# Design review: an antibody Fv against the Arabidopsis Costars family protein At4g33640

The surface that this antibody Fv covered on At4g33640, a Costars family protein from Arabidopsis, had three main parts: a charged face of the N-terminal helix, the strand after it, and a proline-rich loop near the C-terminus.

Target sequence: MNVDEEIQKLEEEIHRLGSRQTDGSYKVTFGVLFNDDRCANIFEALVGTLRAAKKRKIVAFEGELLLQGVHDKVEITLRPTPPPPQAAAATAASS

Starting Fv: VH: QITLKESGPTLVKPTQTLTLTCTFSGFSLTYRVPLESWIRQPPGKALEWLASIYGSGSNEYNPSLKSRLTVTKDTSKNQVVLTMTNMDPVDTATYYCARMPLGDFDYWGQGTLVTVSS VL: DIQMTQSPSSLSTSVGDRVTITCRASQDINKSLAWYQQKPGKAPKLLIYDASKLQSGVASRFSGSGSGTDFTFTISSLQPEDVATYFCQQDYKFPITFGQGTKLEIK

This is the structural model for those sequences.
């Protein structure tokens, strides 16, 4: 699985496990993400995927380190995805 | 224009497996958006979310029904398929497919009533 | 799981009246709440999202408010076409849950 595919799966898993915020972002703690059985089977190096996603500004979290057992309460924020413009254009389509 | 339509049997016997297909147009099942979902409504009762499927094919199920549900997609056919095993008369409901791009269900199929009776 | 409880379960009132329906979440869901209208034999229609934002194409007499656990849906002046059942829905986290509905009738 390449980095782009890993980041897609990471976004989906944060959305699945997280809670929606008022700005459309989703939040989950590192501990919840790390201890989830499905995430354990998807990500060989979860922290590496999180750092790659952070560098791409897809996720946000405090600090540079995510150590198991130490940083379990660190919040991982999935930034909002813009709504698809094709959906709005499709509803506005007219003669 | 965005449309969804449910198809499948309208009458099922107890213990049989229900297979419903949602055929959609006007959008693609792409990365995270749109997210397809199945919701049911027994006659005169509340809506109950059953399952959702992501762009990658990953899914999430209502935990009370998880052992009975499978959702898959076929992006080449613009279809999402729900399978529900061991049907019982209490599962009699209208089954909807709906789009959930931002957490809300903005487009719904017309629904299909599935009756489970001996 | 987050339980959504609506009040009242049914309501009968007159054309032109102000209608208020409430929805309570079993835990704080911020503003992650939607309201739907469902007419007999039809699929639900999204009216309000994010507790207070009006969906495109929805009449301005519909409004929503609230945050946290207590939410209110209002029809400022009831019209004959508003006879329906109204549902709230949380999208704060999985599993997605709905209120039991409020059946609105005209006297």
């Amino acid at each position: 699985m390449n980095v782009d595919e890993e980041i897609q799966k990471l976004e989906e898993e944060i959305h699945r496990l997280g809670s929606r915020q008022t700005d459309g972002s989703y939040k989950v703690t590192f501990g919840v993400l790390f201890n989830d059985d499905r995430c354990a089977n998807i990500f060989e190096a979860l922290v590496g995927t999180l750092r790659a996603a952070k560098k791409r500004k897809i996720v946000a979290f405090e600090g540079e380190l995510l150590l198991q057992g130490v940083h379990d309460k660190v919040e991982i924020t999935l930034r909002p995805t813009p709504p698809p413009p094709q959906a709005a254009a499709a509803t506005a389509a007219s003669s | 224009q965005i449309t969804l339509k449910e198809s499948g049997p309208t009458l099922v016997k107890p213990t049989q497996t229900l297979t419903l297909t949602c055929t959609f147009s006007g959008f693609s099942l792409t990365y995270r958006v749109p997210l397809e979902s199945w919701i049911r409504q027994p006659p005169g009762k509340a809506l109950e979310w059953l399952a959702s499927i992501y762009g990658s094919g990953s899914n999430e199920y209502n935990p009370s029904l998880k052992s009975r549900l499978t959702v898959t997609k076929d992006t080449s056919k613009n279809q999402v398929v729900l399978t529900m095993t061991n049907m019982d008369p209490v599962d009699t409901a209208t089954y909807y497919c709906a789009r959930m791009p931002l957490g809300d269900f903005d487009y719904w199929g017309q629904g299909t009533l599935v009756t489970v009776s001996s | 799981d987050i339980q959504m409880t609506q009040s009242p379960s049914s309501l009968s009132t007159s054309v032109g009246d102000r209608v208020t329906i409430t929805c309570r979440a079993s835990q704080d869901i911020n503003k992650s709440l939607a309201w739907y209208q469902q007419k007999p034999g039809k699929a639900p229609k999204l009216l309000i999202y994010d507790a207070s934002k009006l969906q495109s194409g929805v009449a301005s007499r519909f409004s929503g408010s609230g945050s946290g656990t207590d939410f209110t849906f209002t029809i400022s002046s009831l019209q004959p076409e508003d006879v329906a059942t109204y549902f709230c829905q949380q999208d704060y986290k999985f599993p997605i849950t709905f209120g039991q509905g409020t059946k609105l009738e005209i006297k």

All structures and binding changes were computed, and none was checked by experiment. The prefixes H: and L: mark the binder's heavy and light chains, and unprefixed residues are the target's. Numbering is sequential along each chain.

At the start, CDR-H2 lay against the helix, while H:Arg32 formed a salt bridge with Glu11 and reached Thr81 in the loop. CDR-H3 and the light chain met the strand around Arg20. Each round was compared with the incumbent, the best design so far, and swaps were carried forward only where stated.

## 1. L:F94L

L:F94L was predicted to be very harmful. In CDR-L3, L:Phe94 had rested against His15 and Arg16, and with leucine the complex could not be modelled reliably. A flat ring probably covered those side chains better than a smaller, branched group.

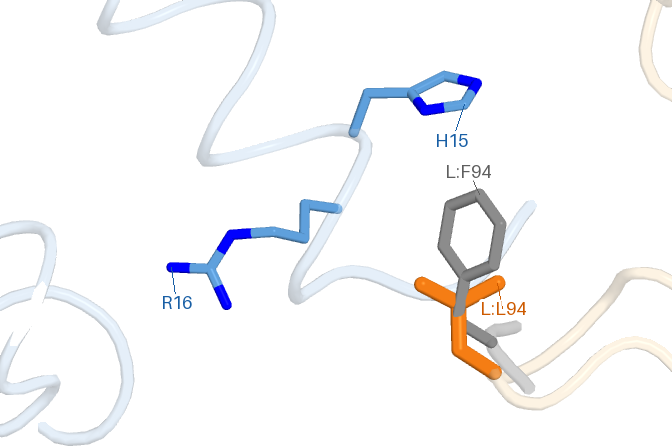
L:F94L is overlaid on the earlier pose, with the old side chain gray, the new one orange, and target residues His15 and Arg16 blue. The close-ups each come from a single predicted structure, whose polar contacts are dashed; the text counts only contacts that most of the models share.

## 2. H:Y54W/L:Y92S

H:Y54W/L:Y92S was computed to be unfavorable. H:Tyr54 had lain across Glu12, His15 and Arg16, hydrogen-bonding to His15 and the Arg16 backbone. L:Tyr92 had touched Ser19 and paired backbones with Arg20. No dependable pose emerged, and losing either tyrosine could have been responsible.

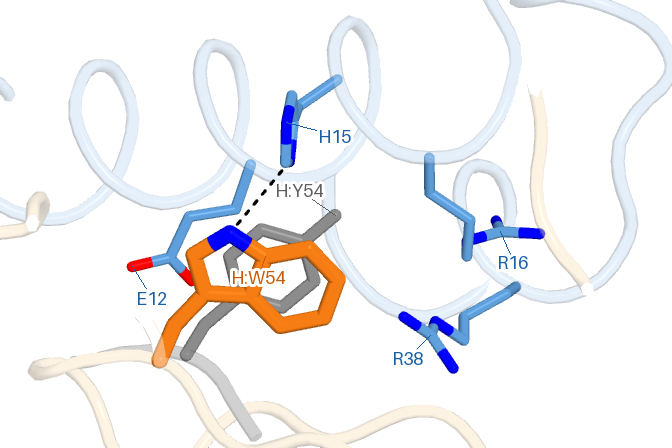
H:Y54W is shown with Glu12, His15, Arg16 and Arg38.

## 3. L:S32W/L:D91W

L:S32W/L:D91W was expected to reduce affinity sharply. Both original residues had grazed Arg20, and L:Asp91 also Tyr26. Two tryptophans may have overcrowded this space, although their placement was uncertain.

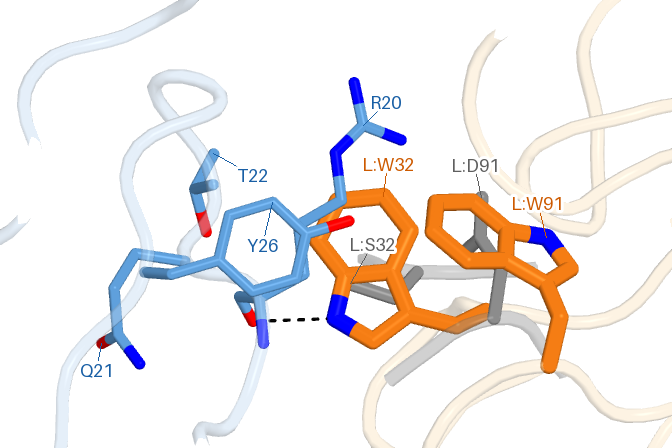
L:S32W/L:D91W appears beside Arg20, Gln21, Thr22 and Tyr26.

## 4. H:L102E/H:Y107F

The CDR-H3 swaps H:L102E/H:Y107F were predicted to diminish binding greatly. H:Leu102 had hydrogen-bonded to Arg20 through its backbone, whereas H:Tyr107 had no lasting target contact. Glutamate might seem suited to a nearby arginine, but no trustworthy pose supported such a pairing.

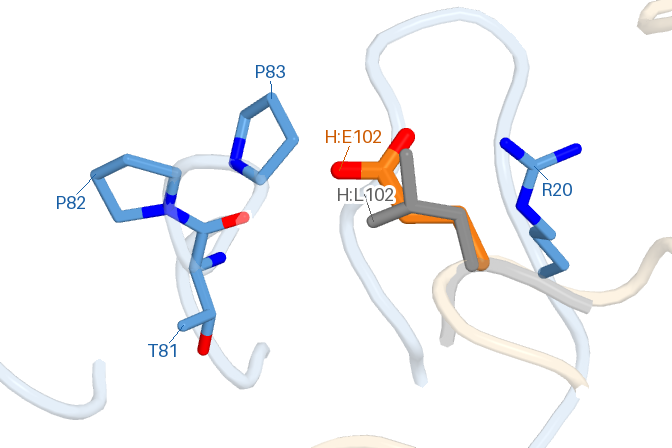
H:L102E is overlaid on the earlier pose near Arg20, Thr81, Pro82 and Pro83.

## 5. H:E60F

H:E60F was computed to be highly favorable and became the incumbent. In CDR-H2, the glutamate had leaned on Arg16 without forming a salt bridge. Phenylalanine kept that contact, plausibly giving the arginine a broader face to lie against.

H:Tyr54 gained a hydrogen bond to the Glu12 backbone, and H:Ser58 also bonded to Glu12. In exchange, the H:Ser56 backbone released Glu12, H:Tyr54 stopped packing against Arg16, and L:Lys31 left Thr22.

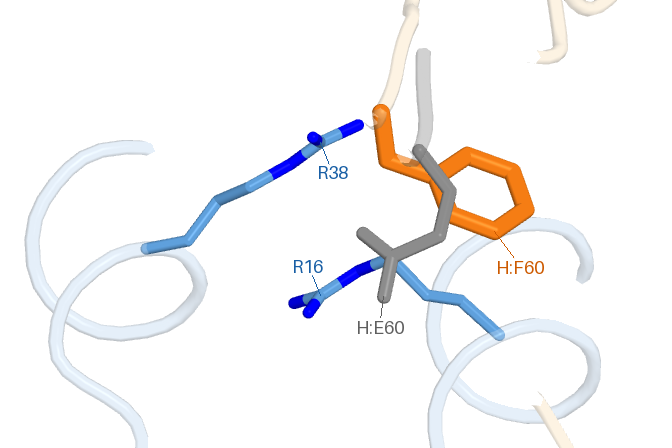
H:E60F is shown with Arg16 and Arg38.

## 6. H:P34E/H:F60D

H:P34E/H:F60D was expected to reduce affinity substantially. Position H:34 made no stable target contact with either residue. H:Asp60 still touched Arg16, but H:Tyr54 lost its bond to the Glu12 backbone while the H:Ser56 backbone regained Glu12. This partial reversal of round 5 suggested that the missing ring mattered.

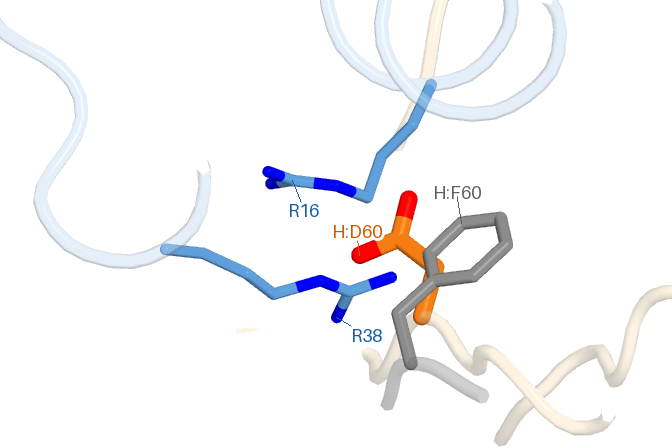
H:F60D appears beside Arg16 and Arg38.

## 7. H:Y54W/H:N59K

Together, H:Y54W/H:N59K were predicted to be severely harmful. H:Tyr54 had hydrogen-bonded along the helix, and the H:Asn59 backbone to Arg38. Tryptophan lacks the hydroxyl and lysine could repel Arg38, but the model was too uncertain to confirm either explanation.

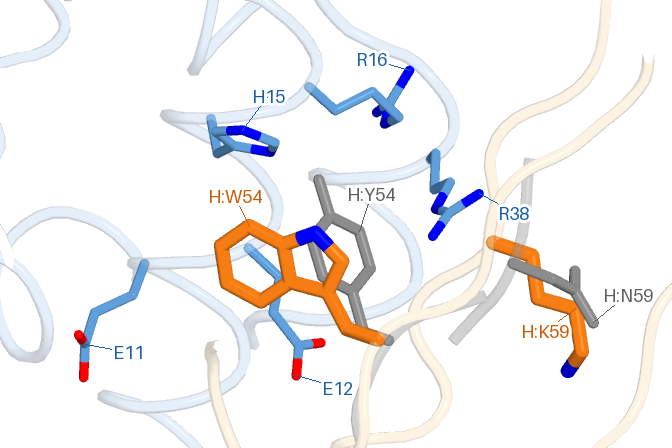
H:Y54W/H:N59K is overlaid on the earlier pose with Glu11, Glu12, His15, Arg16 and Arg38.

## 8. H:P101L/H:L102R

H:P101L/H:L102R was computed to be strongly unfavorable. H:Pro101 had brushed Pro84, and its neighbor had bonded to Arg20. The variant had no reliable pose, perhaps because it loosened CDR-H3 or lost the leucine's nonpolar surface.

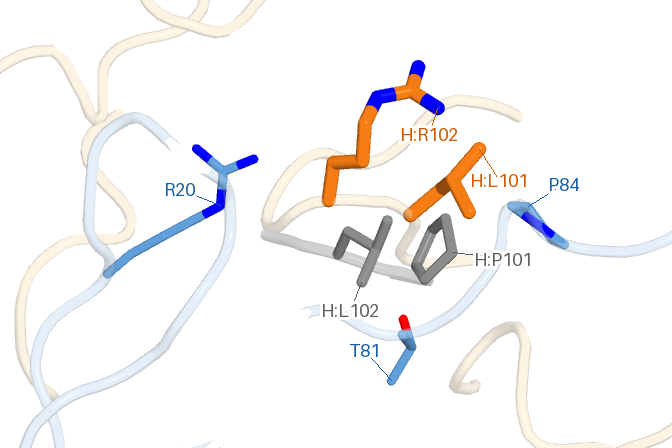
H:P101L/H:L102R is overlaid on the earlier pose near Arg20, Thr81 and Pro84.

## 9. H:Y54F/H:S58F

H:Y54F/H:S58F was predicted to diminish binding markedly. Both swaps removed hydroxyls from residues hydrogen-bonded to the helix, where H:Ser58 had engaged Lys9 and Glu12. The pose was unresolved, and either lost polar bonds or extra bulk at H:58 could account for the result.

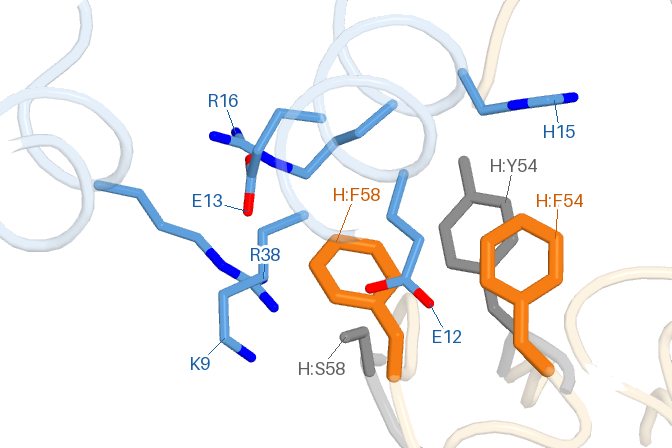
H:Y54F/H:S58F is shown with Lys9, Glu12, Glu13, His15, Arg16 and Arg38.

## 10. H:L102G

On its own, H:L102G was expected to reduce affinity greatly. Glycine could in principle keep the backbone bond to Arg20, yet no convincing complex was obtained. The leucine side chain may have helped hold that backbone in position.

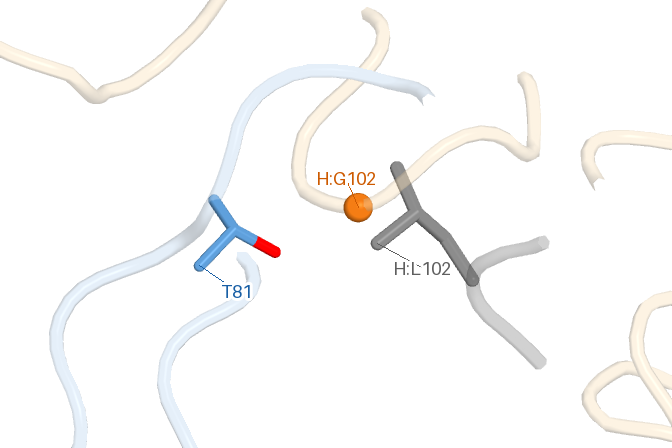
H:L102G appears beside Thr81.

## 11. H:Y31I

In CDR-H1, H:Y31I was predicted to be very harmful. The tyrosine had touched Gln8 at the start but had no consistent partner in the incumbent, and the variant could not be placed with confidence. The contacts did not explain this loss.

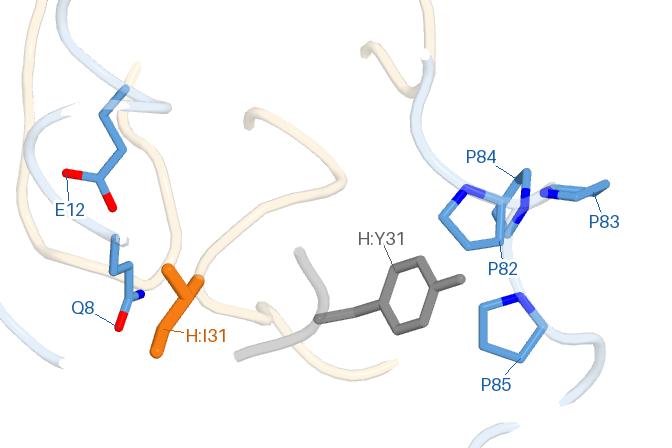
H:Y31I is overlaid on the earlier pose with Gln8, Glu12 and Pro82 through Pro85.

## 12. H:F60W

H:F60W was computed to be unfavorable. Tryptophan reached His15 as well as Arg16, but the binder shifted, separating L:Phe94 from Arg16 and breaking the bond from H:Tyr54 to the Glu12 backbone. The larger ring apparently gained contact at its neighbors' expense.

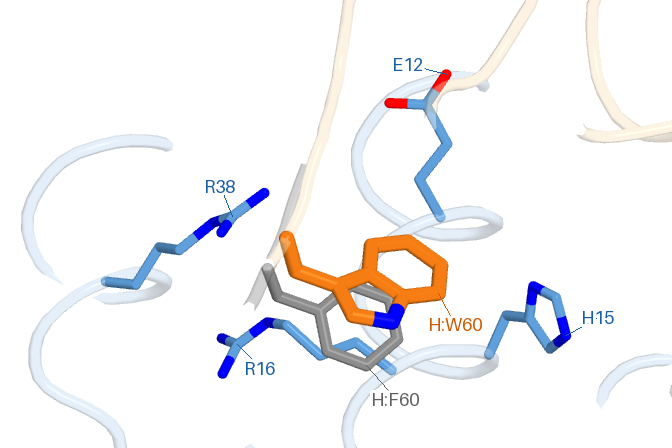
H:F60W is shown with Glu12, His15, Arg16 and Arg38.

## 13. H:E36I

H:E36I was predicted to be helpful and was carried forward. Neither residue at this CDR-H1 position touched the target consistently, so the contacts offered no explanation. Isoleucine may have given the binding loops better support from within the Fv.

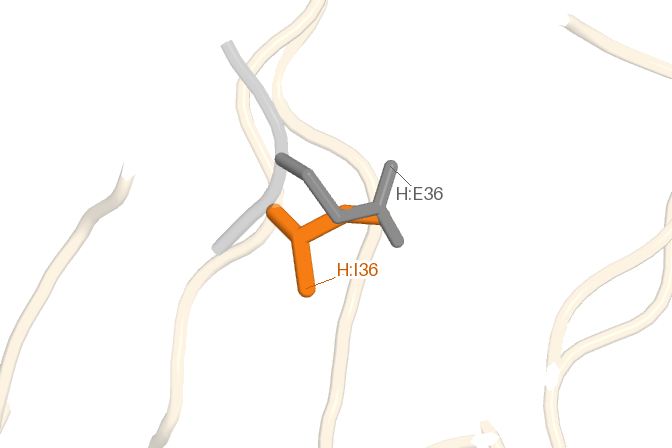
H:E36I is shown with no target residue near enough to draw.

## 14. H:P101L

H:P101L alone was expected to reduce affinity steeply. Leucine reached Pro84, where the incumbent's proline had made no steady contact. However, the pose moved, H:Leu35 came off His15, and L:Asn30 lost its hydrogen bond to the Arg20 backbone. Those losses seemingly outweighed the new packing.

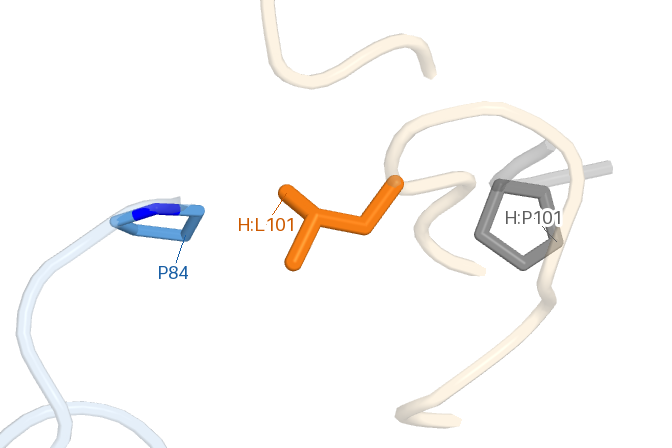
H:P101L appears beside Pro84.

## 15. H:V33L/H:P34E

H:V33L/H:P34E was predicted to boost binding, and both swaps joined the incumbent. H:Val33 had by then no stable contact, whereas the longer leucine nestled against Glu11, Glu12 and His15. H:Glu34 found no steady partner, and the L:Asn30 bond to Arg20 was lost. Added helix packing was the likeliest benefit, though neither swap was tested alone.

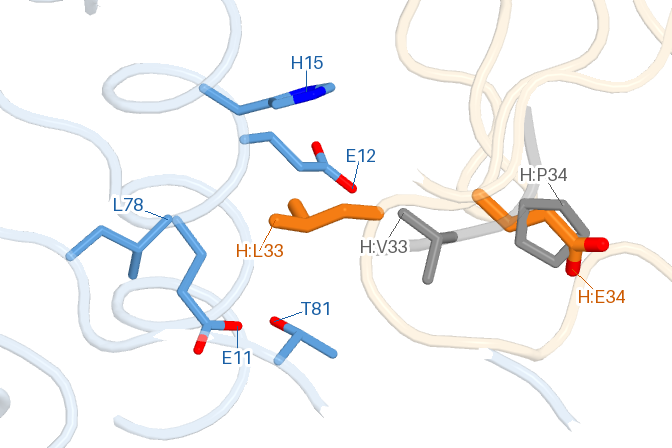
H:V33L/H:P34E is shown with Glu11, Glu12, His15, Leu78 and Thr81, with the old binder overlaid on the new pose.

## 16. H:S56Y/L:Y92N

H:S56Y/L:Y92N was computed to be highly unfavorable. H:Tyr56 traded the serine's hydrogen bond to Glu12 for contact with Gln8. L:Asn92 kept the backbone pairing with Arg20, and both it and L:Asn30 added bonds to that backbone, but the tyrosine's packing against Ser19 and Arg20 vanished. The extra hydrogen bonds apparently could not repay these losses.

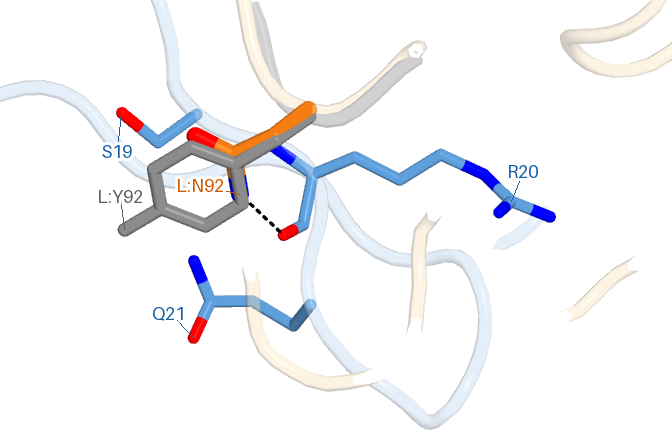
L:Y92N appears beside Ser19, Arg20 and Gln21.

## 17. H:S58D/L:D91P

H:S58D/L:D91P was predicted to diminish binding severely. H:Ser58 had bonded to Lys9 and Glu12, and L:Asp91 now formed a salt bridge with Arg20 in the incumbent. Proline could not supply that charge, and H:Asp58 may have repelled Glu12, though no firm pose was available to check.

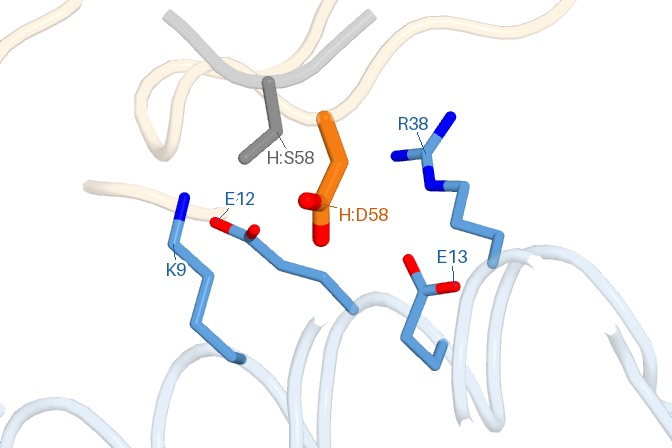
H:S58D is overlaid on the earlier pose near Lys9, Glu12, Glu13 and Arg38.

## 18. H:P101L/H:D104R

H:P101L/H:D104R was expected to enhance affinity and was retained. Leucine preserved a Pro84 contact that the incumbent's proline now made. H:Asp104 had lacked a steady partner, and arginine put a like charge near Arg20, while L:Ser32 gained a hydrogen bond to the Arg20 backbone.

That bond may have helped, but the contacts explained the gain poorly. Both the accompanying swap and the incumbent differed from round 14, so neither swap could take sole credit.

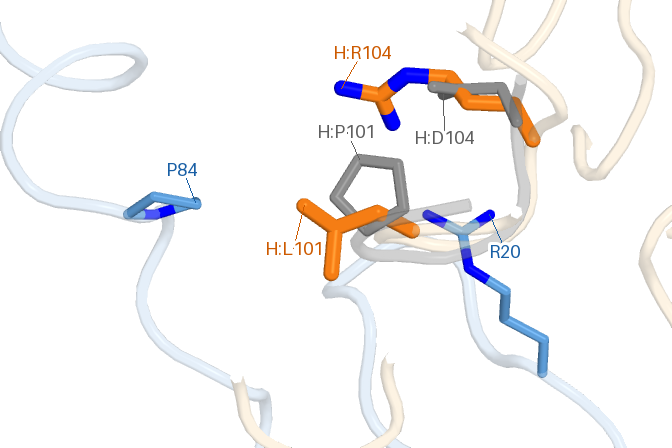
H:P101L/H:D104R is shown with Arg20 and Pro84.

## The best design and what the target favored

The round 18 design was the best overall and was predicted to bind far better than the start. It carried H:V33L/H:P34E/H:E36I/H:E60F/H:P101L/H:D104R, with the light chain unchanged.

Final Fv: VH: QITLKESGPTLVKPTQTLTLTCTFSGFSLTYRLELISWIRQPPGKALEWLASIYGSGSNFYNPSLKSRLTVTKDTSKNQVVLTMTNMDPVDTATYYCARMLLGRFDYWGQGTLVTVSS VL: DIQMTQSPSSLSTSVGDRVTITCRASQDINKSLAWYQQKPGKAPKLLIYDASKLQSGVASRFSGSGSGTDFTFTISSLQPEDVATYFCQQDYKFPITFGQGTKLEIK

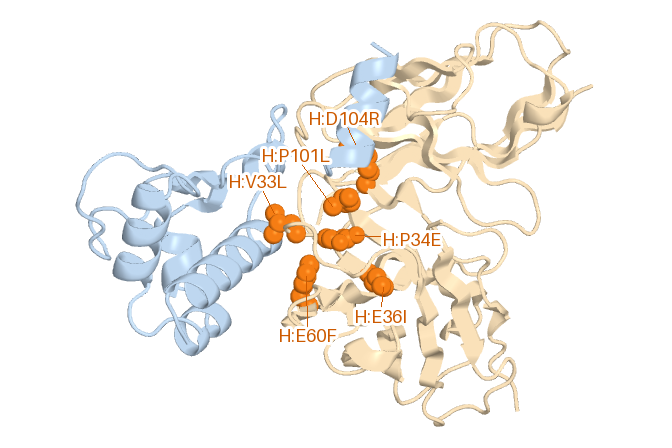
The final complex shows the target in pale blue and the binder in pale orange, with side chains changed from the start as orange spheres.

On the helix, the predictions favored phenylalanine at H:60 and L:94 against Arg16, with leucine at H:33 beside His15. They also favored designs that kept the hydroxyls of H:Tyr54, H:Ser56 and H:Ser58 around Glu12.

On the strand, the preferred model held Arg20 with two acids, L:Asp50 and L:Asp91, the ring and backbone of L:Tyr92, and the backbone of H:Leu102. The proline-rich loop met H:Tyr31, H:Leu101 and H:Leu102, while H:Arg32, never varied, linked Glu11 to Thr81. Away from direct contact, isoleucine was preferred to glutamate at H:36.

The predictions argued against an acid or tryptophan at H:60, against adding bulk at the small polar positions, and against replacing H:Tyr31, H:Tyr54, H:Leu102, L:Tyr92 or L:Phe94, although several of these cautions rested on paired swaps. Leucine at H:101 was favored only alongside H:Arg104 in the final background.